Client: The target is a helix-turn-helix domain-containing protein from Staphylococcus chromogenes: MKLIPNKKEIRKAMIDLDLSYQGLADEVGLSRAYLSRILNDQVPESVAYNVTQALGGGITKYFKAEYTSEEVELFKEFLKSGQKKLKAN

The starting nanobody, numbered sequentially, is: QVQLQESGGGLVQPGGSLRLSCAASGSLRLSDLVGWYRQAPGKQREPVAISGAFLPSKYAEPVKGRFTISRDNAQNKVYLQMNSLKPEDTAVYYCWLYDSRTSEQSWGQGTQVTVSS

Consultant: Every structure and binding effect discussed here is predicted by computation, not measured.

Client: Binder I50, in CDR2, rests against target F75 and F78. What is the net effect of I50->V on binding?

Consultant: A predicted loss, with no reliable binding geometry. Valine is one carbon shorter and may fill the space beside those rings less well.

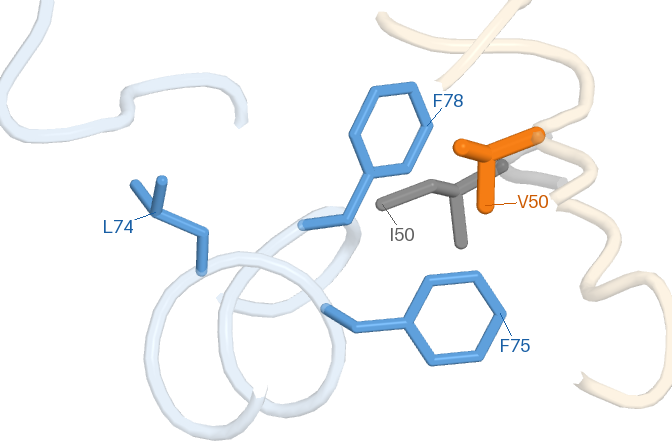
I50->V beside target L74, F75 and F78, with the old side chain gray, the new one orange and target residues blue. Each close-up shows one of several predicted models, with close polar atoms joined by dashes; a bond that most other predictions lack is treated as absent in the text.

Client: Binder S51 only grazes target F75. Does S51->D gain or lose affinity?

Consultant: Neither; predicted affinity is about the same, and the baseline stays. Aspartate also just brushes F75, so this position probably contributes little.

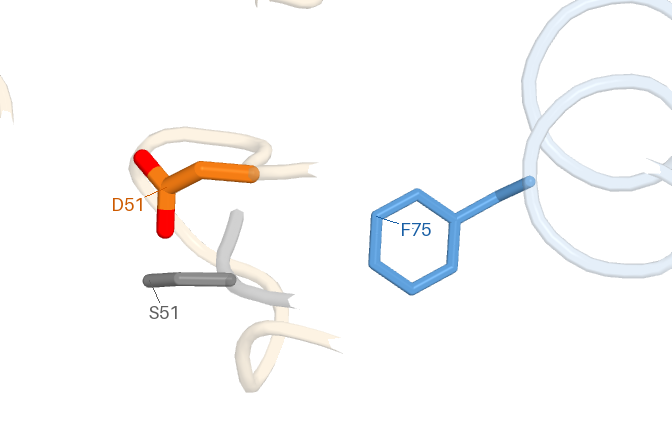
S51->D near target F75.

Client: Binder L55 contacts target Y67 and F75, while S100 hydrogen-bonds to target E71. Is binding stronger or weaker with L55->R + S100->L?

Consultant: Weaker, as predicted, and the placement is uncertain. A long charged chain may not suit those rings, and leucine lacks serine's hydroxyl; either could be responsible.

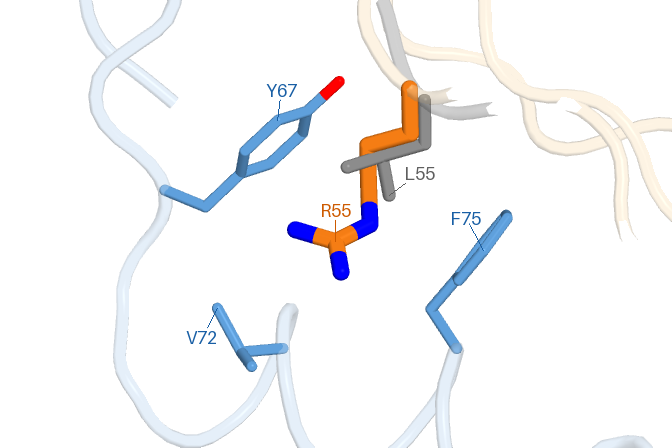
L55->R with target Y67, V72 and F75.

Client: Next is L30->F + S31->N + S51->D + S100->N. In CDR1, L30 touches target E45 and Y49, and S31 touches target M1; S51 skims F75 and S100 bonds to E71. Is the complex more or less stable?

Consultant: Less stable in the prediction, with no dependable arrangement. S51->D was neutral alone, which casts suspicion on the other three without singling one out.

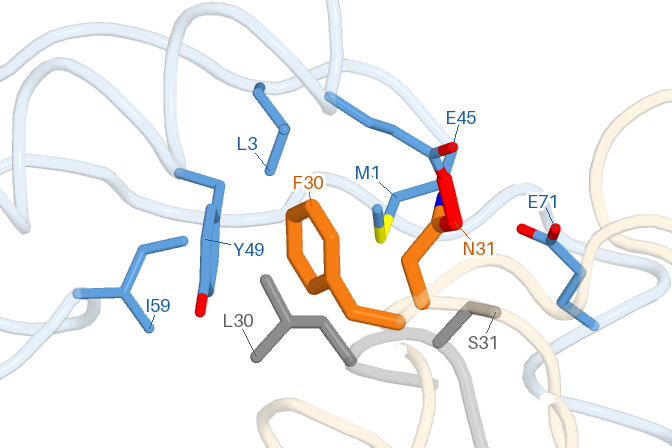
L30->F and S31->N near target M1, E45, Y49 and I59.

Client: Binder K58 hydrogen-bonds to the backbone of target F75 and K76, and Y98, in CDR3, touches target L74. Does K58->H + Y98->R make a weaker binder?

Consultant: Yes, it is predicted to be weaker, and its position is unresolved. Histidine may lack lysine's reach, but the two replacements cannot be judged separately.

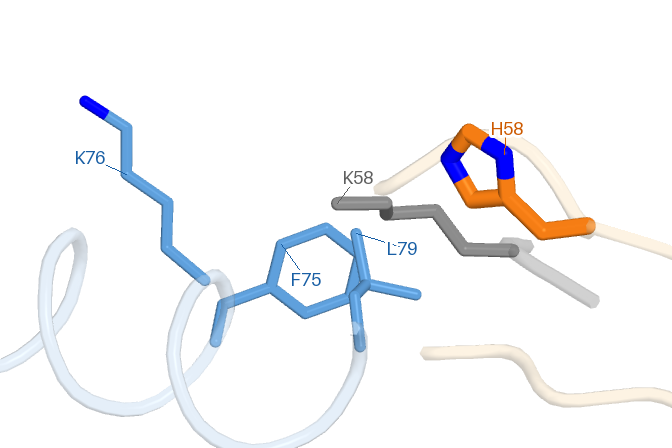
K58->H with target F75, K76 and L79.

Client: What does L30->I + L55->S do to binding overall? Binder L30 lies against target E45 and Y49, and L55 against Y67 and F75.

Consultant: It gives a predicted gain and becomes the baseline. I30 keeps a backbone hydrogen bond to E45 and trades Y49 for target I59, while S55 still touches both rings. Binder S31 gains a bond to E45, L33 reaches F75 and I50 reaches L74, though bonds to target Y49 and K76 disappear. The binder seems to settle differently, and neither replacement can take sole credit.

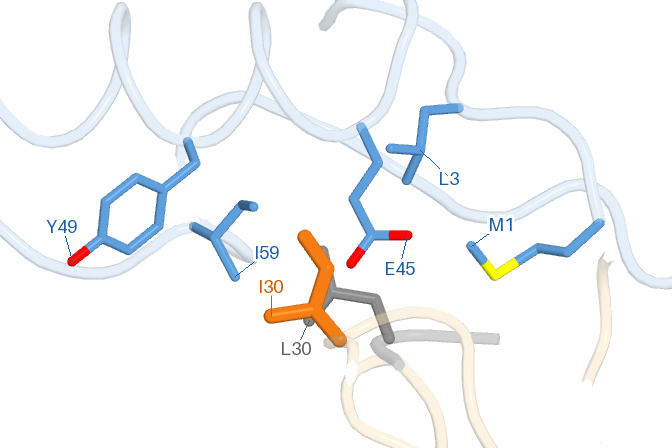
L30->I among target M1, L3, E45, Y49 and I59.

Client: Binder I50 now touches target L74, F75 and F78. Does I50->V gain or lose affinity on this baseline?

Consultant: It loses a great deal of predicted affinity, and no convincing complex emerges. A loss on both backgrounds suggests this hydrophobic patch needs isoleucine's extra carbon.

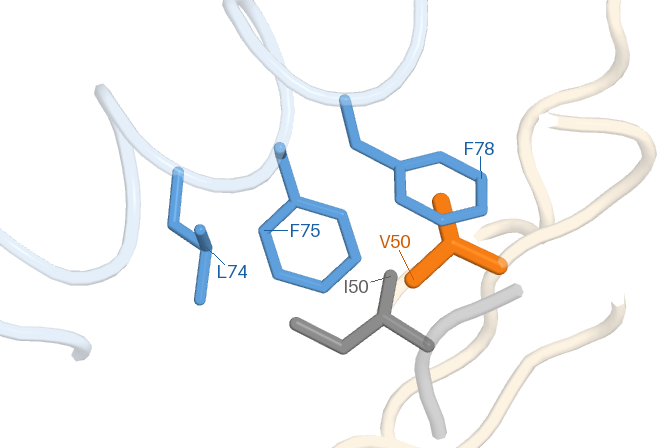
I50->V against target L74, F75 and F78.

Client: Binder Y59 has only glancing contact with target F78. Stronger or weaker with Y59->F?

Consultant: About equal in the prediction, so the tyrosine stays. Phenylalanine brushes target F78 and L79, and the hydroxyl appears to matter little.

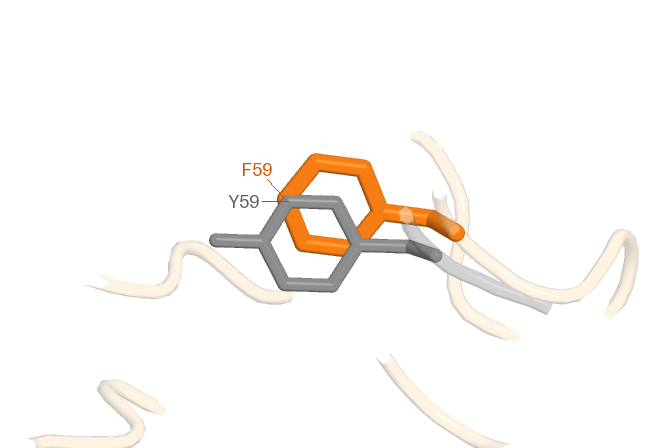
Y59->F, with no target residue close enough to be drawn.

Client: Binder Y98 now hydrogen-bonds to target E70 and also touches E71 and L74. Would Y98->L make the complex more or less stable?

Consultant: Much less stable, by prediction, with no trustworthy placement. Leucine cannot hydrogen-bond to E70 and is probably a poor partner for two glutamates.

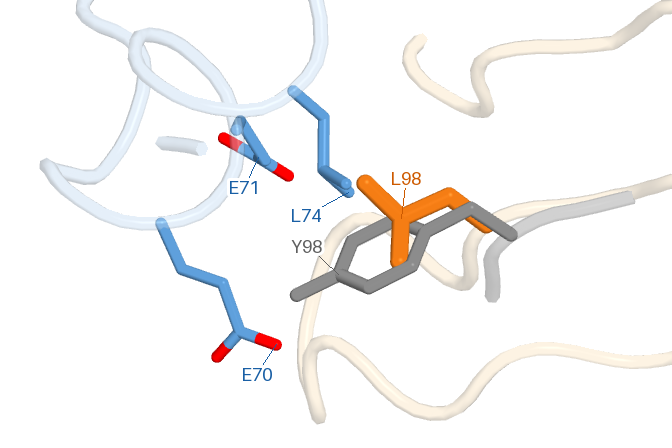
Y98->L near target E70, E71 and L74.

Client: Consider S31->Y + I50->Y + A53->Q + S55->M. Binder S31 contacts target M1 and E45, I50 meets L74, F75 and F78, A53 grazes T60 and Y67, and S55 touches Y67 and F75. Is this a weaker binder?

Consultant: Yes, far weaker in the prediction, and without a settled geometry. All four side chains grow, so crowding is plausible, though its source is unclear.

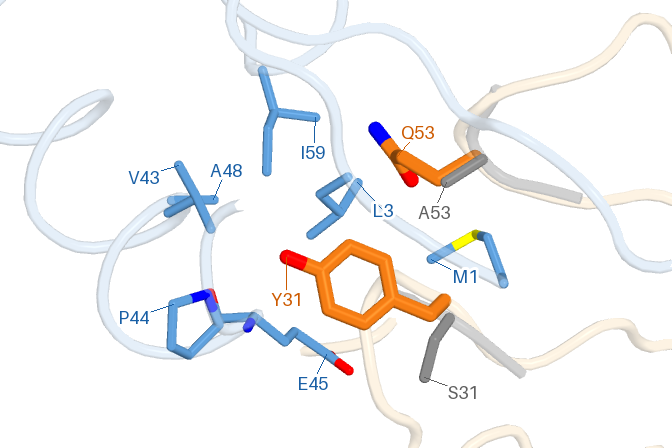
S31->Y and A53->Q laid onto the baseline's pose, near target M1, L3, E45 and I59.

Client: Binder L33 sits against target E71 and F75. What is the net effect of L33->I?

Consultant: A predicted loss. Isoleucine keeps both contacts, but binder framework residues A60 and E61 lose theirs with target S81 and G82. Branching nearer the backbone may shift how the binder sits.

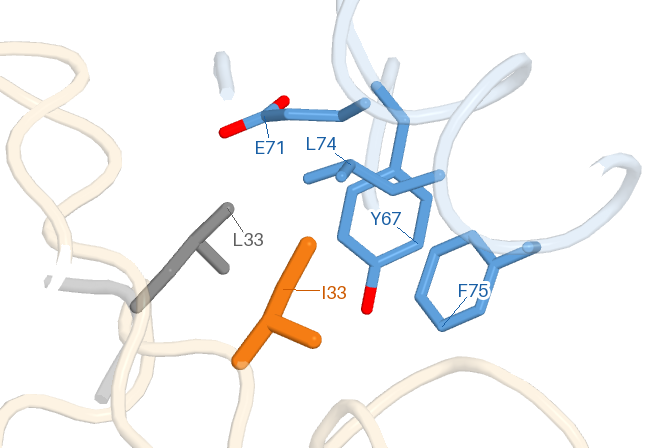
L33->I with target Y67, E71, L74 and F75.

Client: Back at binder Y98, beside target E70, E71 and L74, does Y98->E gain or lose affinity?

Consultant: Predicted affinity falls sharply, and the placement is unreliable. A negative charge facing two glutamates is likely to be repelled.

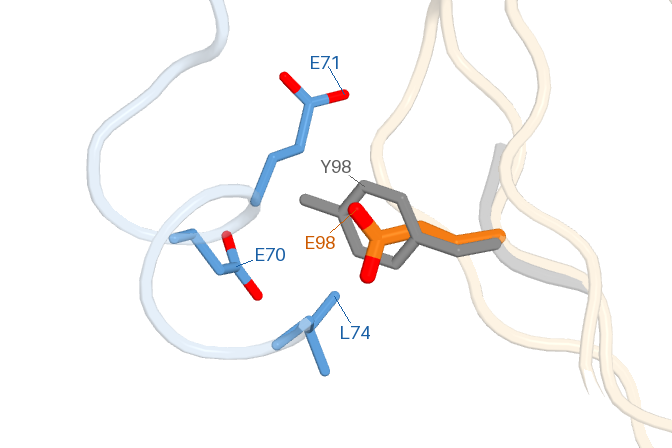
Y98->E laid onto the baseline's pose, beside target E70, E71 and L74.

Client: Next is R29->I + L33->R + Y98->I + S100->K. Binder R29 skims target E45, L33 touches E71 and F75, Y98 bonds to E70, and S100 bonds to E71 and the M1 backbone. Stronger or weaker?

Consultant: Far weaker, as modelled, with no clear binding arrangement. Isoleucine at 98 shares leucine's inability to bond to E70, and arginine may disturb the packing at F75, but the causes remain entangled.

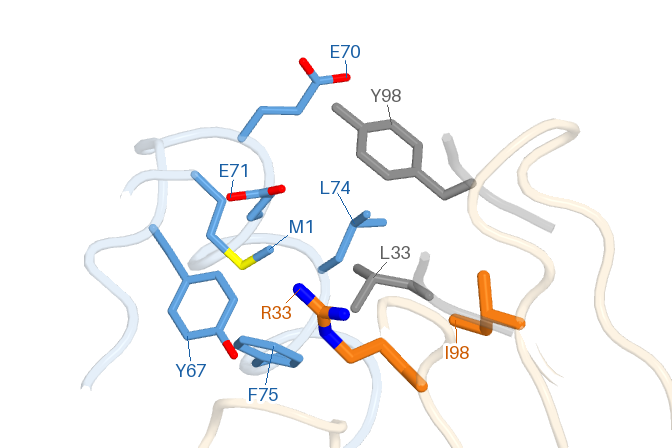
L33->R and Y98->I near target E70, E71, L74 and F75.

Client: Binder A53 lightly brushes target T60 and Y67. Is the complex more or less stable with A53->V?

Consultant: More stable in the prediction, making this the baseline. Valine keeps those light contacts and just reaches target I59. It may fill a little spare room, though such faint contacts hardly explain the gain.

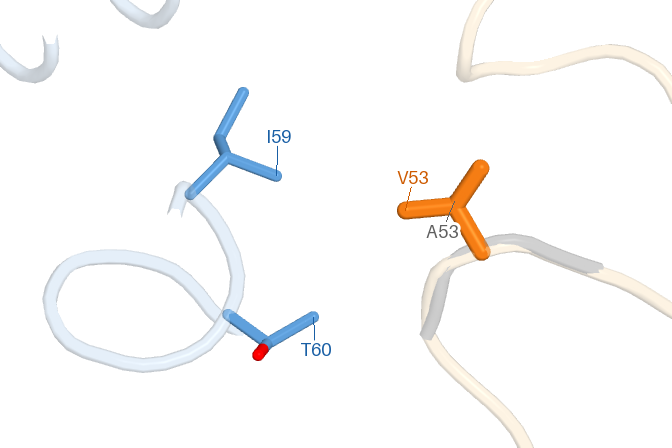
A53->V beside target I59 and T60.

Client: Now G52->A + K58->R + Y98->R + S100->G. Binder G52 grazes target Y67, K58 touches L79, Y98 bonds to E70 and touches E71 and L74, and S100 bonds to M1 and E71. Does this weaken binding?

Consultant: No, it is predicted to strengthen it, and all four carry into the new baseline. A52 packs against Y67 and F75, R58 touches F75 as well as L79, and R98 forms salt bridges with E70 and E71. G100 makes no lasting contact, and binder W96 loses target F78. Charge pairing and added packing plausibly outweigh those losses, but no replacement is isolated. Y98->R also appeared in the weaker design with K58->H, so its context seems to matter.

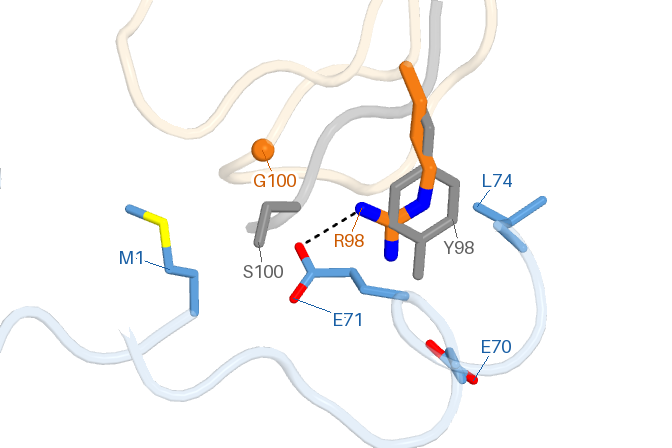
Y98->R and S100->G with target M1, E70, E71 and L74.

Client: Here binder I50 contacts target F75 and F78. What is the net effect of I50->L?

Consultant: A loss in predicted binding. Leucine touches both rings and binder Y37 gains target L86, but binder L33 loses E71, and P47 and A60 lose contacts with target S81. The size is unchanged, so shape probably matters too.

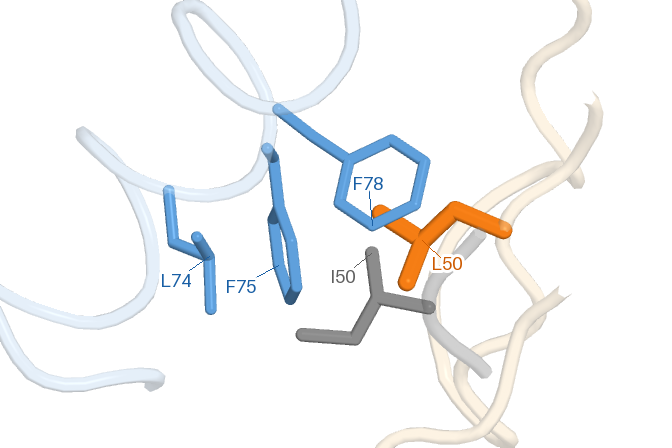
I50->L against target L74, F75 and F78.

Client: Does I50->F + V53->I + R58->V + W96->D gain or lose affinity? Binder I50 meets target F75 and F78, V53 grazes I59, T60 and Y67, R58 touches F75 and L79, and W96 touches L74.

Consultant: It loses heavily in the prediction, and no credible complex appears. Phenylalanine may crowd the rings, valine lacks arginine's reach, and aspartate puts charge beside L74. Any of these could contribute.

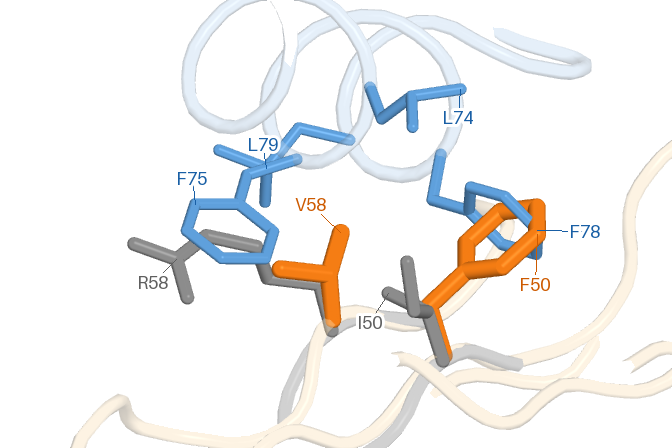
I50->F and R58->V laid onto the baseline's pose, with target L74, F75, F78 and L79.

Client: Binder S31 touches target M1 and hydrogen-bonds to E45. Stronger or weaker with S31->R?

Consultant: Weaker, the prediction says. Arginine keeps M1 and forms a salt bridge with E45, so the contacts do not explain the loss. Confining a long, flexible side chain may cost more than the bridge returns.

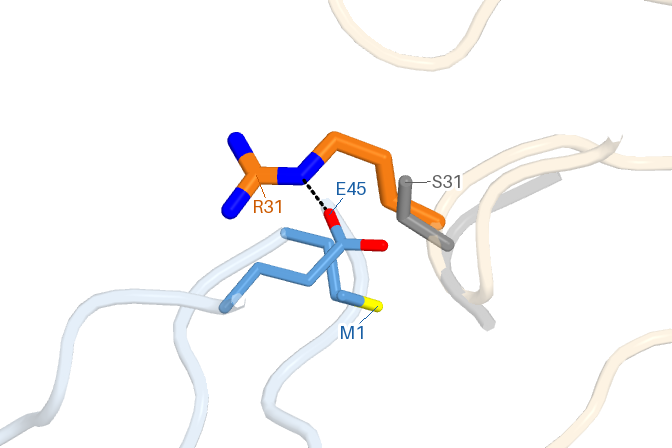
S31->R with target M1 and E45.

Client: Which design is best overall?

Consultant: The one carrying L30->I + G52->A + A53->V + L55->S + K58->R + Y98->R + S100->G. It is predicted to bind far better than the start, with a confidently modelled interface: QVQLQESGGGLVQPGGSLRLSCAASGSLRISDLVGWYRQAPGKQREPVAISAVFSPSRYAEPVKGRFTISRDNAQNKVYLQMNSLKPEDTAVYYCWLRDGRTSEQSWGQGTQVTVSS

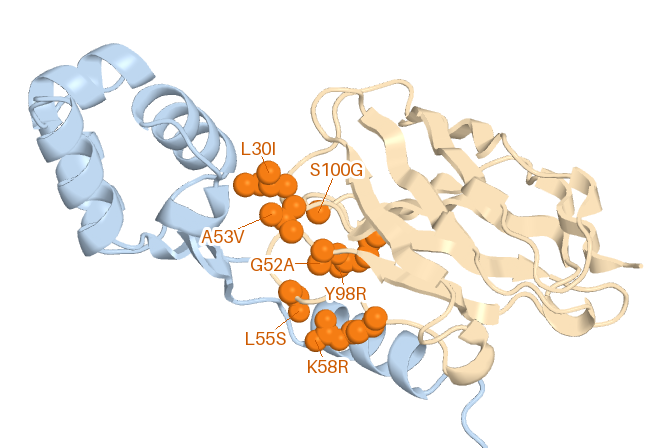
The whole final complex, with the target pale blue, the binder pale orange and side chains that differ from the start as orange spheres.

Client: What does this target want from a binder?

Consultant: The predictions favor close packing on the target's helical L74, F75, F78 and L79, supplied by binder L33, Y37, P47, I50, A52, R58 and W96. Isoleucine at 50 is preferred to valine or leucine, and leucine at 33 to isoleucine. Binder F54, never replaced, contacts target M1, L3, I59, T60 and F63 through A65, and makes a backbone hydrogen bond to Y67. Its neighbors in the best design are compact: A52, V53 and S55.

Target E70 and E71 appear to want a hydrogen-bond donor or positive charge at binder 98, tyrosine or, in the right company, arginine. At target E45, the predictions favor I30 with a small polar S31, while the framework's P47, A60 and E61 hold target S81. Binder 51 and 59 tolerate the replacements tried but gain nothing.

The predictions argue against acidic or aliphatic residues at 98, reshaping 50, enlarging several interface residues at once, and assuming that a new salt bridge must help.